The target is an ArnR1-like winged helix-turn-helix domain-containing protein from Archaea, and the sequence used here may be a single domain of it. The binder, a nanobody, was modelled against a site made up of helix surfaces and the loop near the target's N-terminus. Structures and effects on binding were all computed, judged from predicted interfaces rather than measured.

Target sequence: MSEPSFSVDASVLIGEGGVKLLIALRMGATTIEEVARLSGLNERVARAKFNTLQELGLVKEKEGRITLSSKGKTILEEVILECLRT

Starting nanobody: QVQLQESGGGLVQPGGSLRLSCAASGRTDSIDTVSWFRQAPGKEREFVAVARWRGDRTFYADSVQGRFTVSRDDAKNTVYLQMNSLKPEDTAVYYCAIRVLGPYGDDYLYWGQGTQVTVSS

Predicted starting complex, target first:
């Protein structure tokens, strides 16, 4: 691997469902309902996945709106770059 | 459904080493990843390392890269965190956590009870 800024496998931290949730947030979702719709998950499952990502510091919630944290944006960019390289 | 038991914490001098263990019991066939986190008094829980439960993919926090290594004993359903070149800043309660895949595409994060690591002269 010749690019020093590229993570080995950042998606390991968040899993496939975590990636789908982060992508939904990047696409503009701000509620669990919107995330569920974009990810194909029911709202209970989407909430559970959000909670795990929040415990990891990758997402945040304020007044019912959910967003990527700065760490979440960085991890998602690394995952996307890894997918494009392969 | 899954129970976690950390062990291996203790008091160690700077520059020393410890190996933490995280033993999983119960339904371990649905575990996706094992992670290590740590929490120092008055601070937020901080990511340390993650590994796939099966396979060889790992990811480490910058602060521990090159000093800490995750390994597994699949026969014992146990994950280890080898901590070398320990510094006072590594003092914290260390938690293992697993991400379990649910039957409906959901996942859950289960936390162990923690083991204290203290790095002090």
């Amino acid at each position: 691997m010749s690019e020093p800024s590229f993570s080995v496998d950042a998606s390991v931290l968040i899993g496939e469902g975590g990636v789908k949730l982060l992508i939904a947030l990047r696409m503009g979702a701000t509620t669990i309902e919107e995330v569920a719709r974009l990810s194909g998950l029911n709202e209970r499952v989407a909430r559970a996945k959000f909670n795990t990502l929040q415990e990891l510091g990758l997402v945040k919630e304020k007044e019912g709106r959910i967003t990527l944290s700065s760490k979440g944006k960085t991890i998602l960019e690394e995952v996307i770059l890894e997918c494009l390289r392969t | 459904q899954v129970q976690l038991q950390e062990s291996g914490g203790g008091l160690v001098q700077p520059g020393g080493s410890l190996r933490l263990s995280c033993a999983a019991s119960g339904r371990t066939d649905s575990i996706d990843t094992v992670s290590w986190f740590r929490q120092a008094p008055g601070k937020e829980r901080e990511f340390v390392a993650v590994a796939r439960w099966r396979g060889d993919r790992t990811f480490y926090a910058d602060s521990v890269q090159g000093r800490f290594t995750v390994s597994r004993d699949d026969a014992k359903n146990t994950v280890y965190l080898q901590m070398n070149s320990l510094k006072p800043e590594d003092t914290a309660v260390y938690y293992c956590a697993i991400r379990v895949l649910g039957p409906y595409g959901d996942d859950y994060l289960y936390w162990g009870q923690g083991t204290q690591v203290t790095v002090s002269s």

Residues are numbered sequentially along each chain, not by an antibody scheme. Each step mutated the template, meaning the best design up to that point, and was compared with it.

## Step 1: Asp107→Leu

Asp107, in the binder's CDR3, formed a salt bridge with target Lys49. With leucine there, the design came out behind in the prediction and was set aside. No reliable pose emerged. Leucine has a similar shape but no charge, so losing the pairing with lysine was the likely cost.

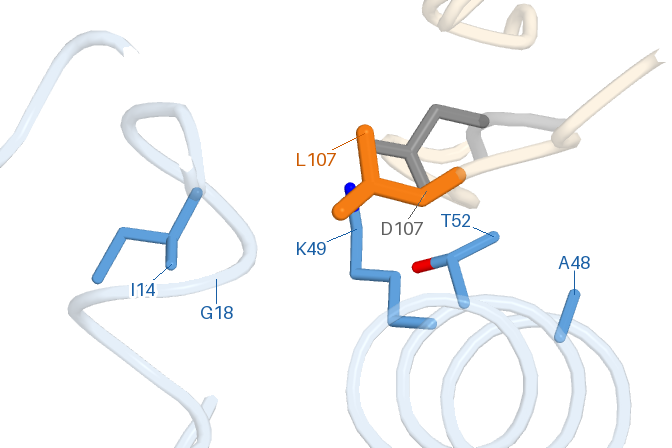
Asp107→Leu overlaid on the template's pose near target Lys49 and Thr52, with the old side chain gray, the new one orange and target residues blue. Dashes in these pictures mark polar contacts in a single prediction; the text goes by what most predictions agree on, which may be fewer bonds.

## Step 2: Gly105→Ser

The backbone of Gly105, also in CDR3, hydrogen-bonded to target Lys49. The serine variant underperformed in silico, so glycine stayed. The complex could not be modelled with confidence; the loop may need a backbone shape that glycine adopts more easily than other residues.

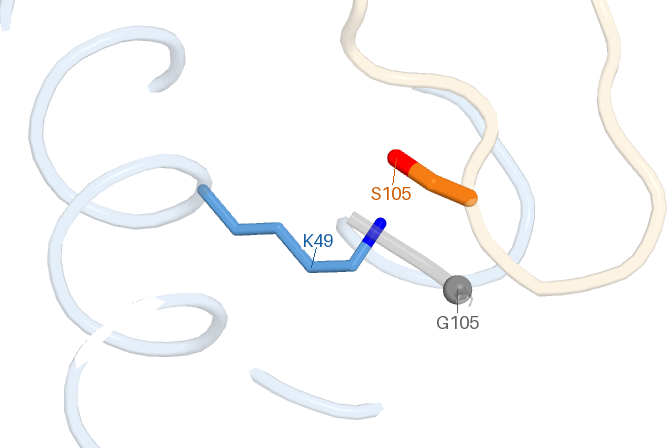
Gly105→Ser beside target Lys49.

## Step 3: Leu109→Phe

CDR3 residue Leu109 rested against Thr52 on a target helix. Phenylalanine came out behind in the prediction, leaving the template unchanged. Its placement on the target was uncertain, perhaps because a rigid ring fitted this helix surface less well than an aliphatic chain.

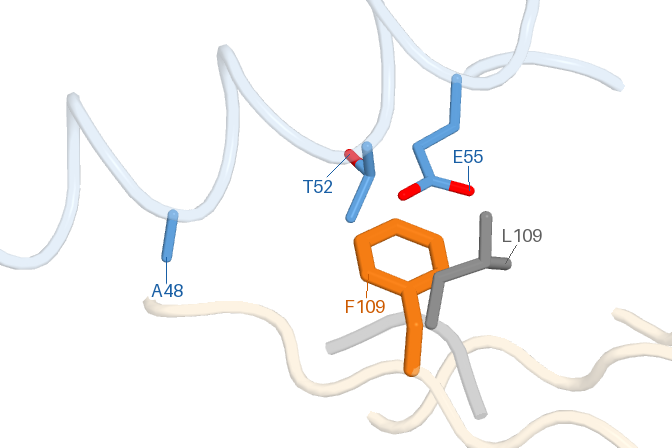
Leu109→Phe overlaid on the template's pose, with target Ala48, Thr52 and Glu55.

## Step 4: Ser35→Phe

Ser35, in CDR1, had no consistent contact with the target. This mutation outperformed the template in silico by a wide margin and was carried forward.

Phe35 packed against target Leu13 and Leu56, which framework residues Phe47 and Phe37, respectively, already touched. The ring probably filled space that the small, polar serine had left open, joining these contacts into one hydrophobic core. Binder Arg99 also gained a hydrogen bond to the backbone of target Ile14, and binder Leu109 came to lie against target Glu55.

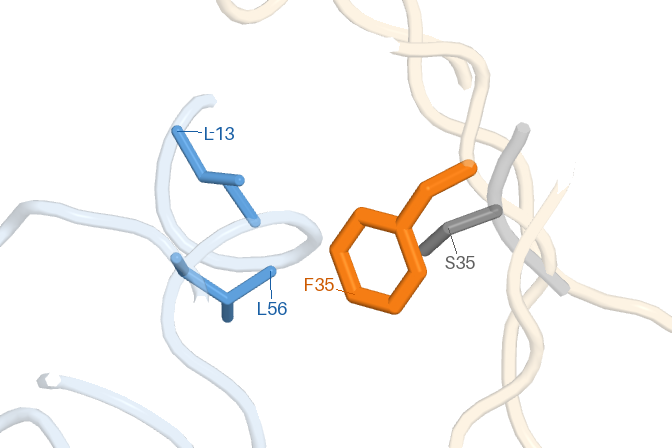
Ser35→Phe with target Leu13 and Leu56.

## Step 5: Thr58→Ala

Thr58, in CDR2, made no lasting contact with the target. The alanine variant came out far behind in the prediction and was dropped. Ala58 made none either, while binder Arg57 lost its packing on target Val12 and binder Gly105 regained its backbone hydrogen bond to target Lys49. These small shifts did not readily explain so large a change.

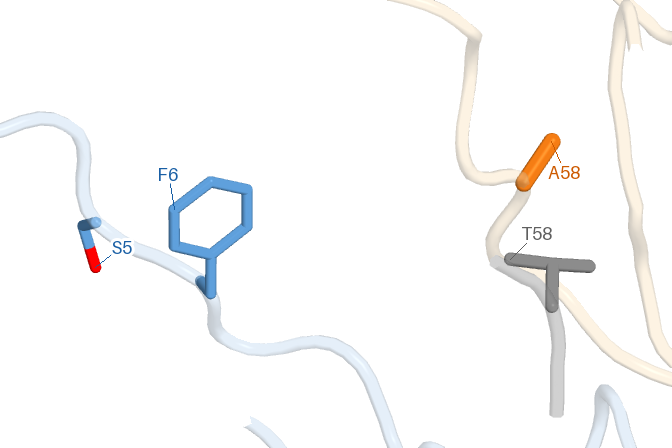
Thr58→Ala near target Ser5 and Phe6.

## Step 6: Thr33→Glu

Thr33, in CDR1, only grazed target Val12. Glutamate underperformed badly in silico and was not kept. No dependable pose was found, and a charge would be expected to sit poorly beside a nonpolar valine.

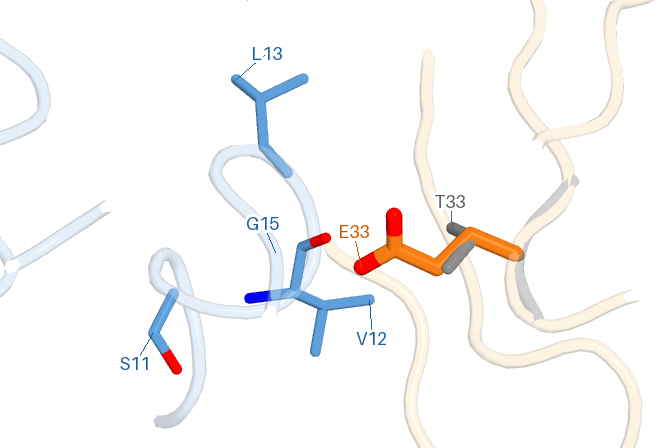
Thr33→Glu overlaid on the template's pose, with target Ser11, Val12, Leu13 and Gly15.

## Step 7: Thr33→Trp

The same threonine, at the edge of target Val12, was next exchanged for tryptophan. The prediction put this variant far behind the template, which stood. Again the binder had no settled position, possibly because there was no room for so large a ring.

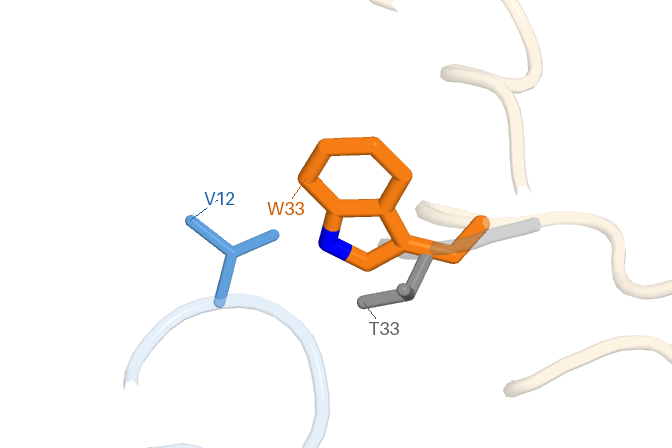
Thr33→Trp beside target Val12.

## Step 8: Thr33→Ile

Isoleucine kept the branched shape of Thr33 but offered target Val12 a wholly nonpolar neighbour. It also underperformed heavily in silico, with no trustworthy pose, and threonine remained. Neither charge nor great bulk could account for all three replacements. The position may need threonine's small size or its hydroxyl, though the contacts did not show which.

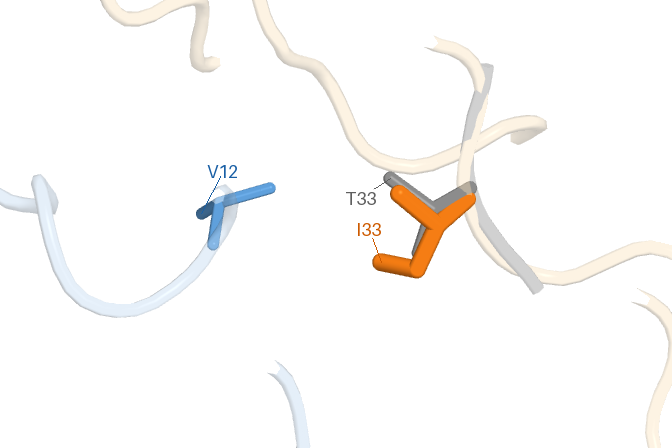
Thr33→Ile overlaid on the template's pose beside target Val12.

## Step 9: Phe59→Tyr

Phe59, in CDR2, lay against target Asp9, Ala10, Leu13, Ile75 and Glu78. Tyrosine came out ahead in the prediction and joined the template. The ring kept all of those contacts, and the residue added a hydrogen bond to Glu78. The hydroxyl probably helped by supplying a donor for a carboxylate already within reach, at no cost in packing.

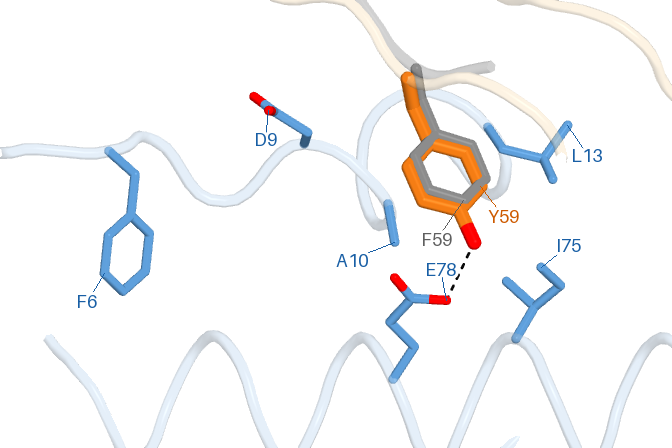
Phe59→Tyr among target Asp9, Ala10, Leu13, Ile75 and Glu78.

## Step 10: Leu109→Tyr

By now binder Leu109 touched target Thr52, Glu55 and Leu56. With tyrosine in its place, the design came out far behind in the prediction and was discarded. As with phenylalanine, no convincing complex was modelled, which suggested that an aromatic ring did not suit this spot, with or without a hydroxyl.

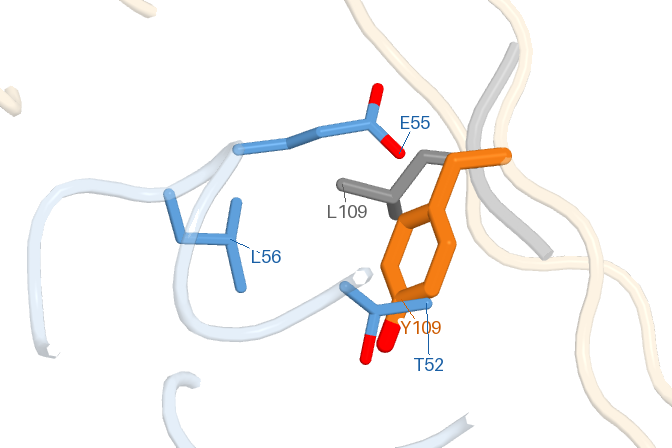
Leu109→Tyr overlaid on the template's pose, with target Thr52, Glu55 and Leu56.

## Step 11: Arg99→Tyr and Gly105→Pro

In CDR3, Arg99 hydrogen-bonded to the backbone of target Val12, Leu13 and Ile14, while Gly105 just brushed target Val45 and Lys49. The pair underperformed severely in silico, and neither mutation was kept.

The pose was unresolved. Tyrosine cannot donate several hydrogen bonds at once as arginine can, and proline restricts the backbone where even serine had been disfavoured. Either mutation, or both, could have been responsible.

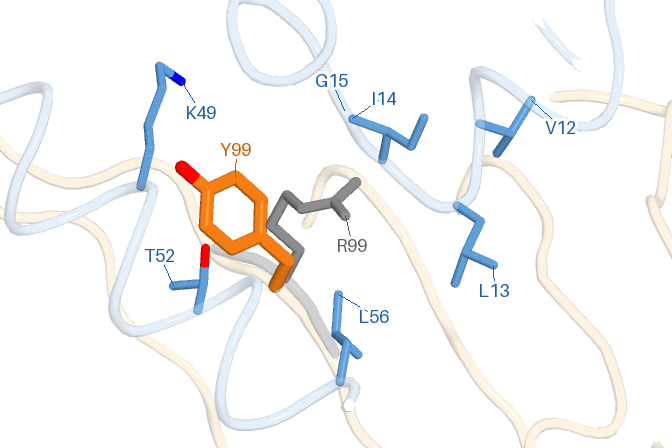
Arg99→Tyr overlaid on the template's pose, with target residues including Val12, Leu13, Ile14 and Gly15.

## Step 12: Thr58→Leu and Leu109→Ile

Binder Thr58 now made only marginal contact with target Asp9, and Leu109 sat on target Thr52, Glu55 and Leu56. Together these mutations outperformed the template in silico, and both were adopted.

Leu58 packed against target Phe6 and Val8 and formed backbone-to-backbone hydrogen bonds with Ser7 and Asp9. Binder Asp56 also met target Phe6 and paired its backbone with Ser7, so CDR2 ran alongside the target's N-terminal loop like a neighbouring strand. Ile109 kept target Thr52 and Glu55 but not Leu56, and framework Arg45 gained a hydrogen bond to the backbone of target Glu55. The strand-like pairing was a plausible source of the gain, but neither mutation was tested alone.

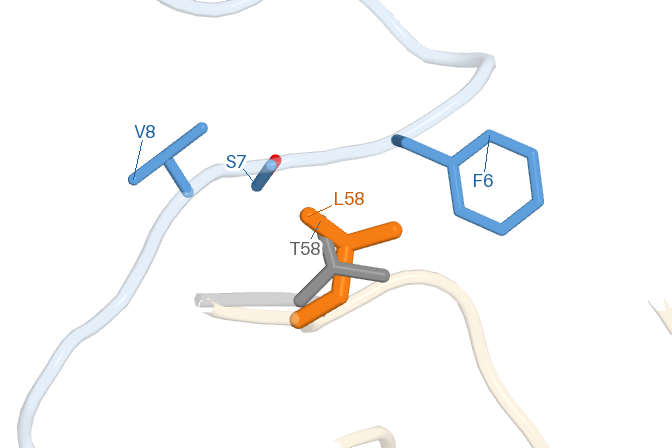
Thr58→Leu with target Phe6, Ser7 and Val8.

## Step 13: Ala51→Ile and Asp56→Leu

In CDR2, Ala51 scarcely reached target Val12, while Asp56 leaned on target Phe6 and shared backbone hydrogen bonding with Ser7. The double mutant came out ahead in the prediction and became the template.

Ile51 packed against target Phe6. Binder Leu56 kept the contacts with Phe6 and Ser7 and also reached target Pro4. Surrounding the phenylalanine with nonpolar side chains probably suited it better than a nearby carboxylate, although the credit could not be divided between the two mutations.

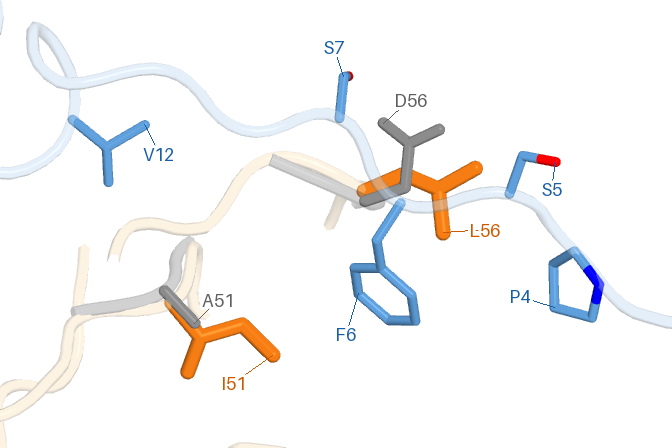
Asp56→Leu and Ala51→Ile with target Pro4, Ser5, Phe6, Ser7 and Val12.

## Step 14: Tyr59→Phe and Ile109→Ala

Binder Tyr59 contacted target Val8, Asp9, Ala10, Ile75 and Glu78, hydrogen-bonding to the last. Binder Ile109 covered target Thr52, Glu55 and, in this template, Leu56. This combination fell far behind in the prediction and was not retained.

It yielded no reliable pose. Removing the hydroxyl reversed the gain of step 9, and alanine was probably too short to cover the helix, but their separate effects remained unknown.

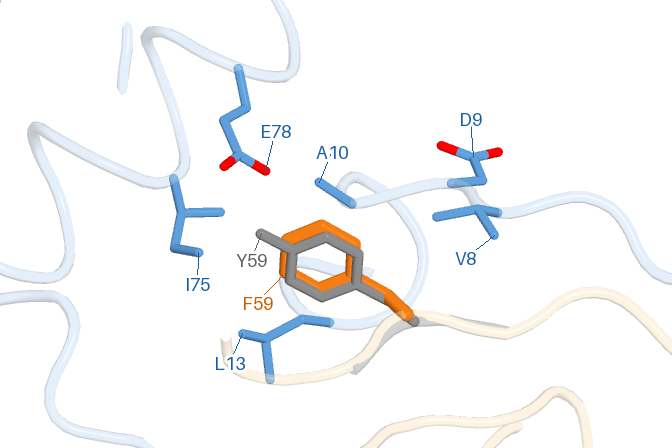
Tyr59→Phe overlaid on the template's pose, with target Val8, Asp9, Ala10, Leu13, Ile75 and Glu78.

## Step 15: Leu58→Ile

Binder Leu58 nestled against target Phe6 and Val8, its backbone paired with Ser7 and Asp9. Its isomer greatly underperformed in silico, so leucine stayed. The binder could not be placed with confidence. Since both residues are hydrophobic, shape probably mattered: leucine branches farther from the backbone and may reach the target in a way that isoleucine, threonine and alanine could not.

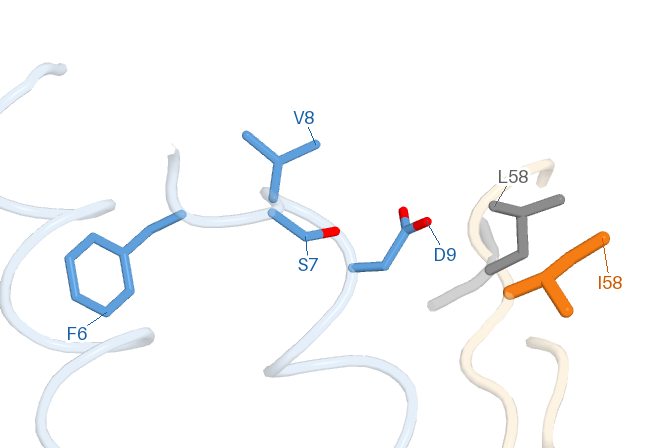
Leu58→Ile overlaid on the template's pose, with target Phe6, Ser7, Val8 and Asp9.

## Step 16: Tyr104→Asp

Tyr104, in CDR3, had only a faint contact with target Val45. Aspartate came out far behind in the prediction, and the template was unchanged. No credible pose resulted, which so slight a contact did not explain; the ring may have supported the CDR3 loop itself.

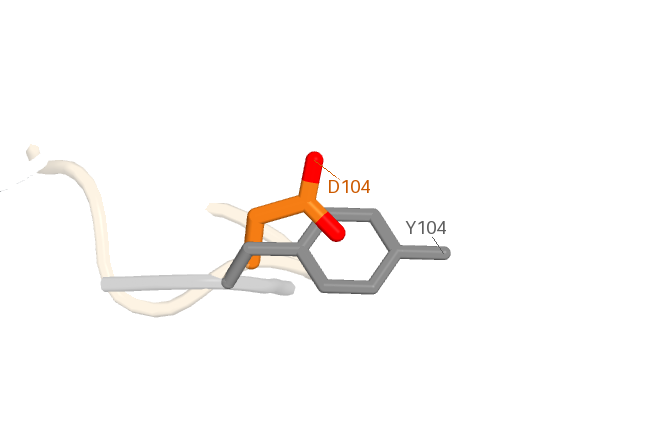
Tyr104→Asp overlaid on the template's pose, with no target residue close enough to be drawn.

## The final design and what the target wants

The best design was the template from step 13, carrying Ser35→Phe, Ala51→Ile, Asp56→Leu, Thr58→Leu, Phe59→Tyr and Leu109→Ile. It far outperformed the starting nanobody in silico, and its interface was predicted with confidence.

Final nanobody: QVQLQESGGGLVQPGGSLRLSCAASGRTDSIDTVFWFRQAPGKEREFVAVIRWRGLRLYYADSVQGRFTVSRDDAKNTVYLQMNSLKPEDTAVYYCAIRVLGPYGDDYIYWGQGTQVTVSS

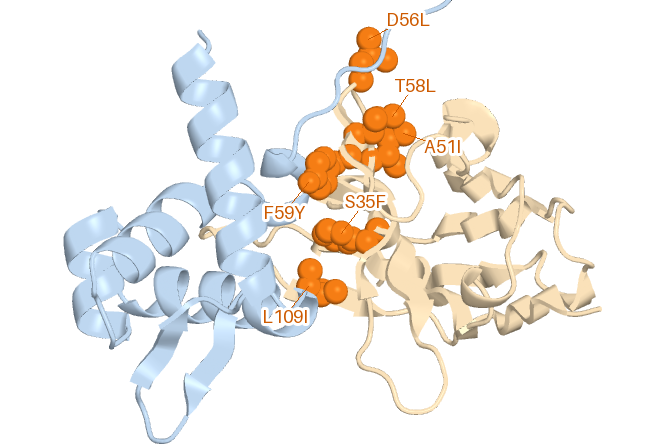
The whole final complex, with the target pale blue, the binder pale orange and side chains that differ from the start as orange spheres.

The predictions favoured hydrophobic cover on two patches. Target Leu13 and Leu56 took an aromatic ring at binder position 35, alongside Phe37, Phe47 and Val50. Target Pro4, Phe6 and Val8 took aliphatic side chains at binder positions 51, 56 and 58, with leucine preferred at 58 and the CDR2 backbone paired to target Ser7 and Asp9.

Around these patches, the favoured designs matched polar groups: binder Tyr59 with target Glu78, Asp107 with target Lys49, Arg57 with target Asp9, Trp111 with target Glu55, and Arg99 with the target backbone from Val12 to Ile14. Binder position 109 did best with leucine or isoleucine.

The predictions argued against aromatic rings at binder position 109 and against removing the charge at 107. They also disfavoured every tested replacement of binder Thr33, Tyr104 and Gly105, even though these residues touched the target only lightly.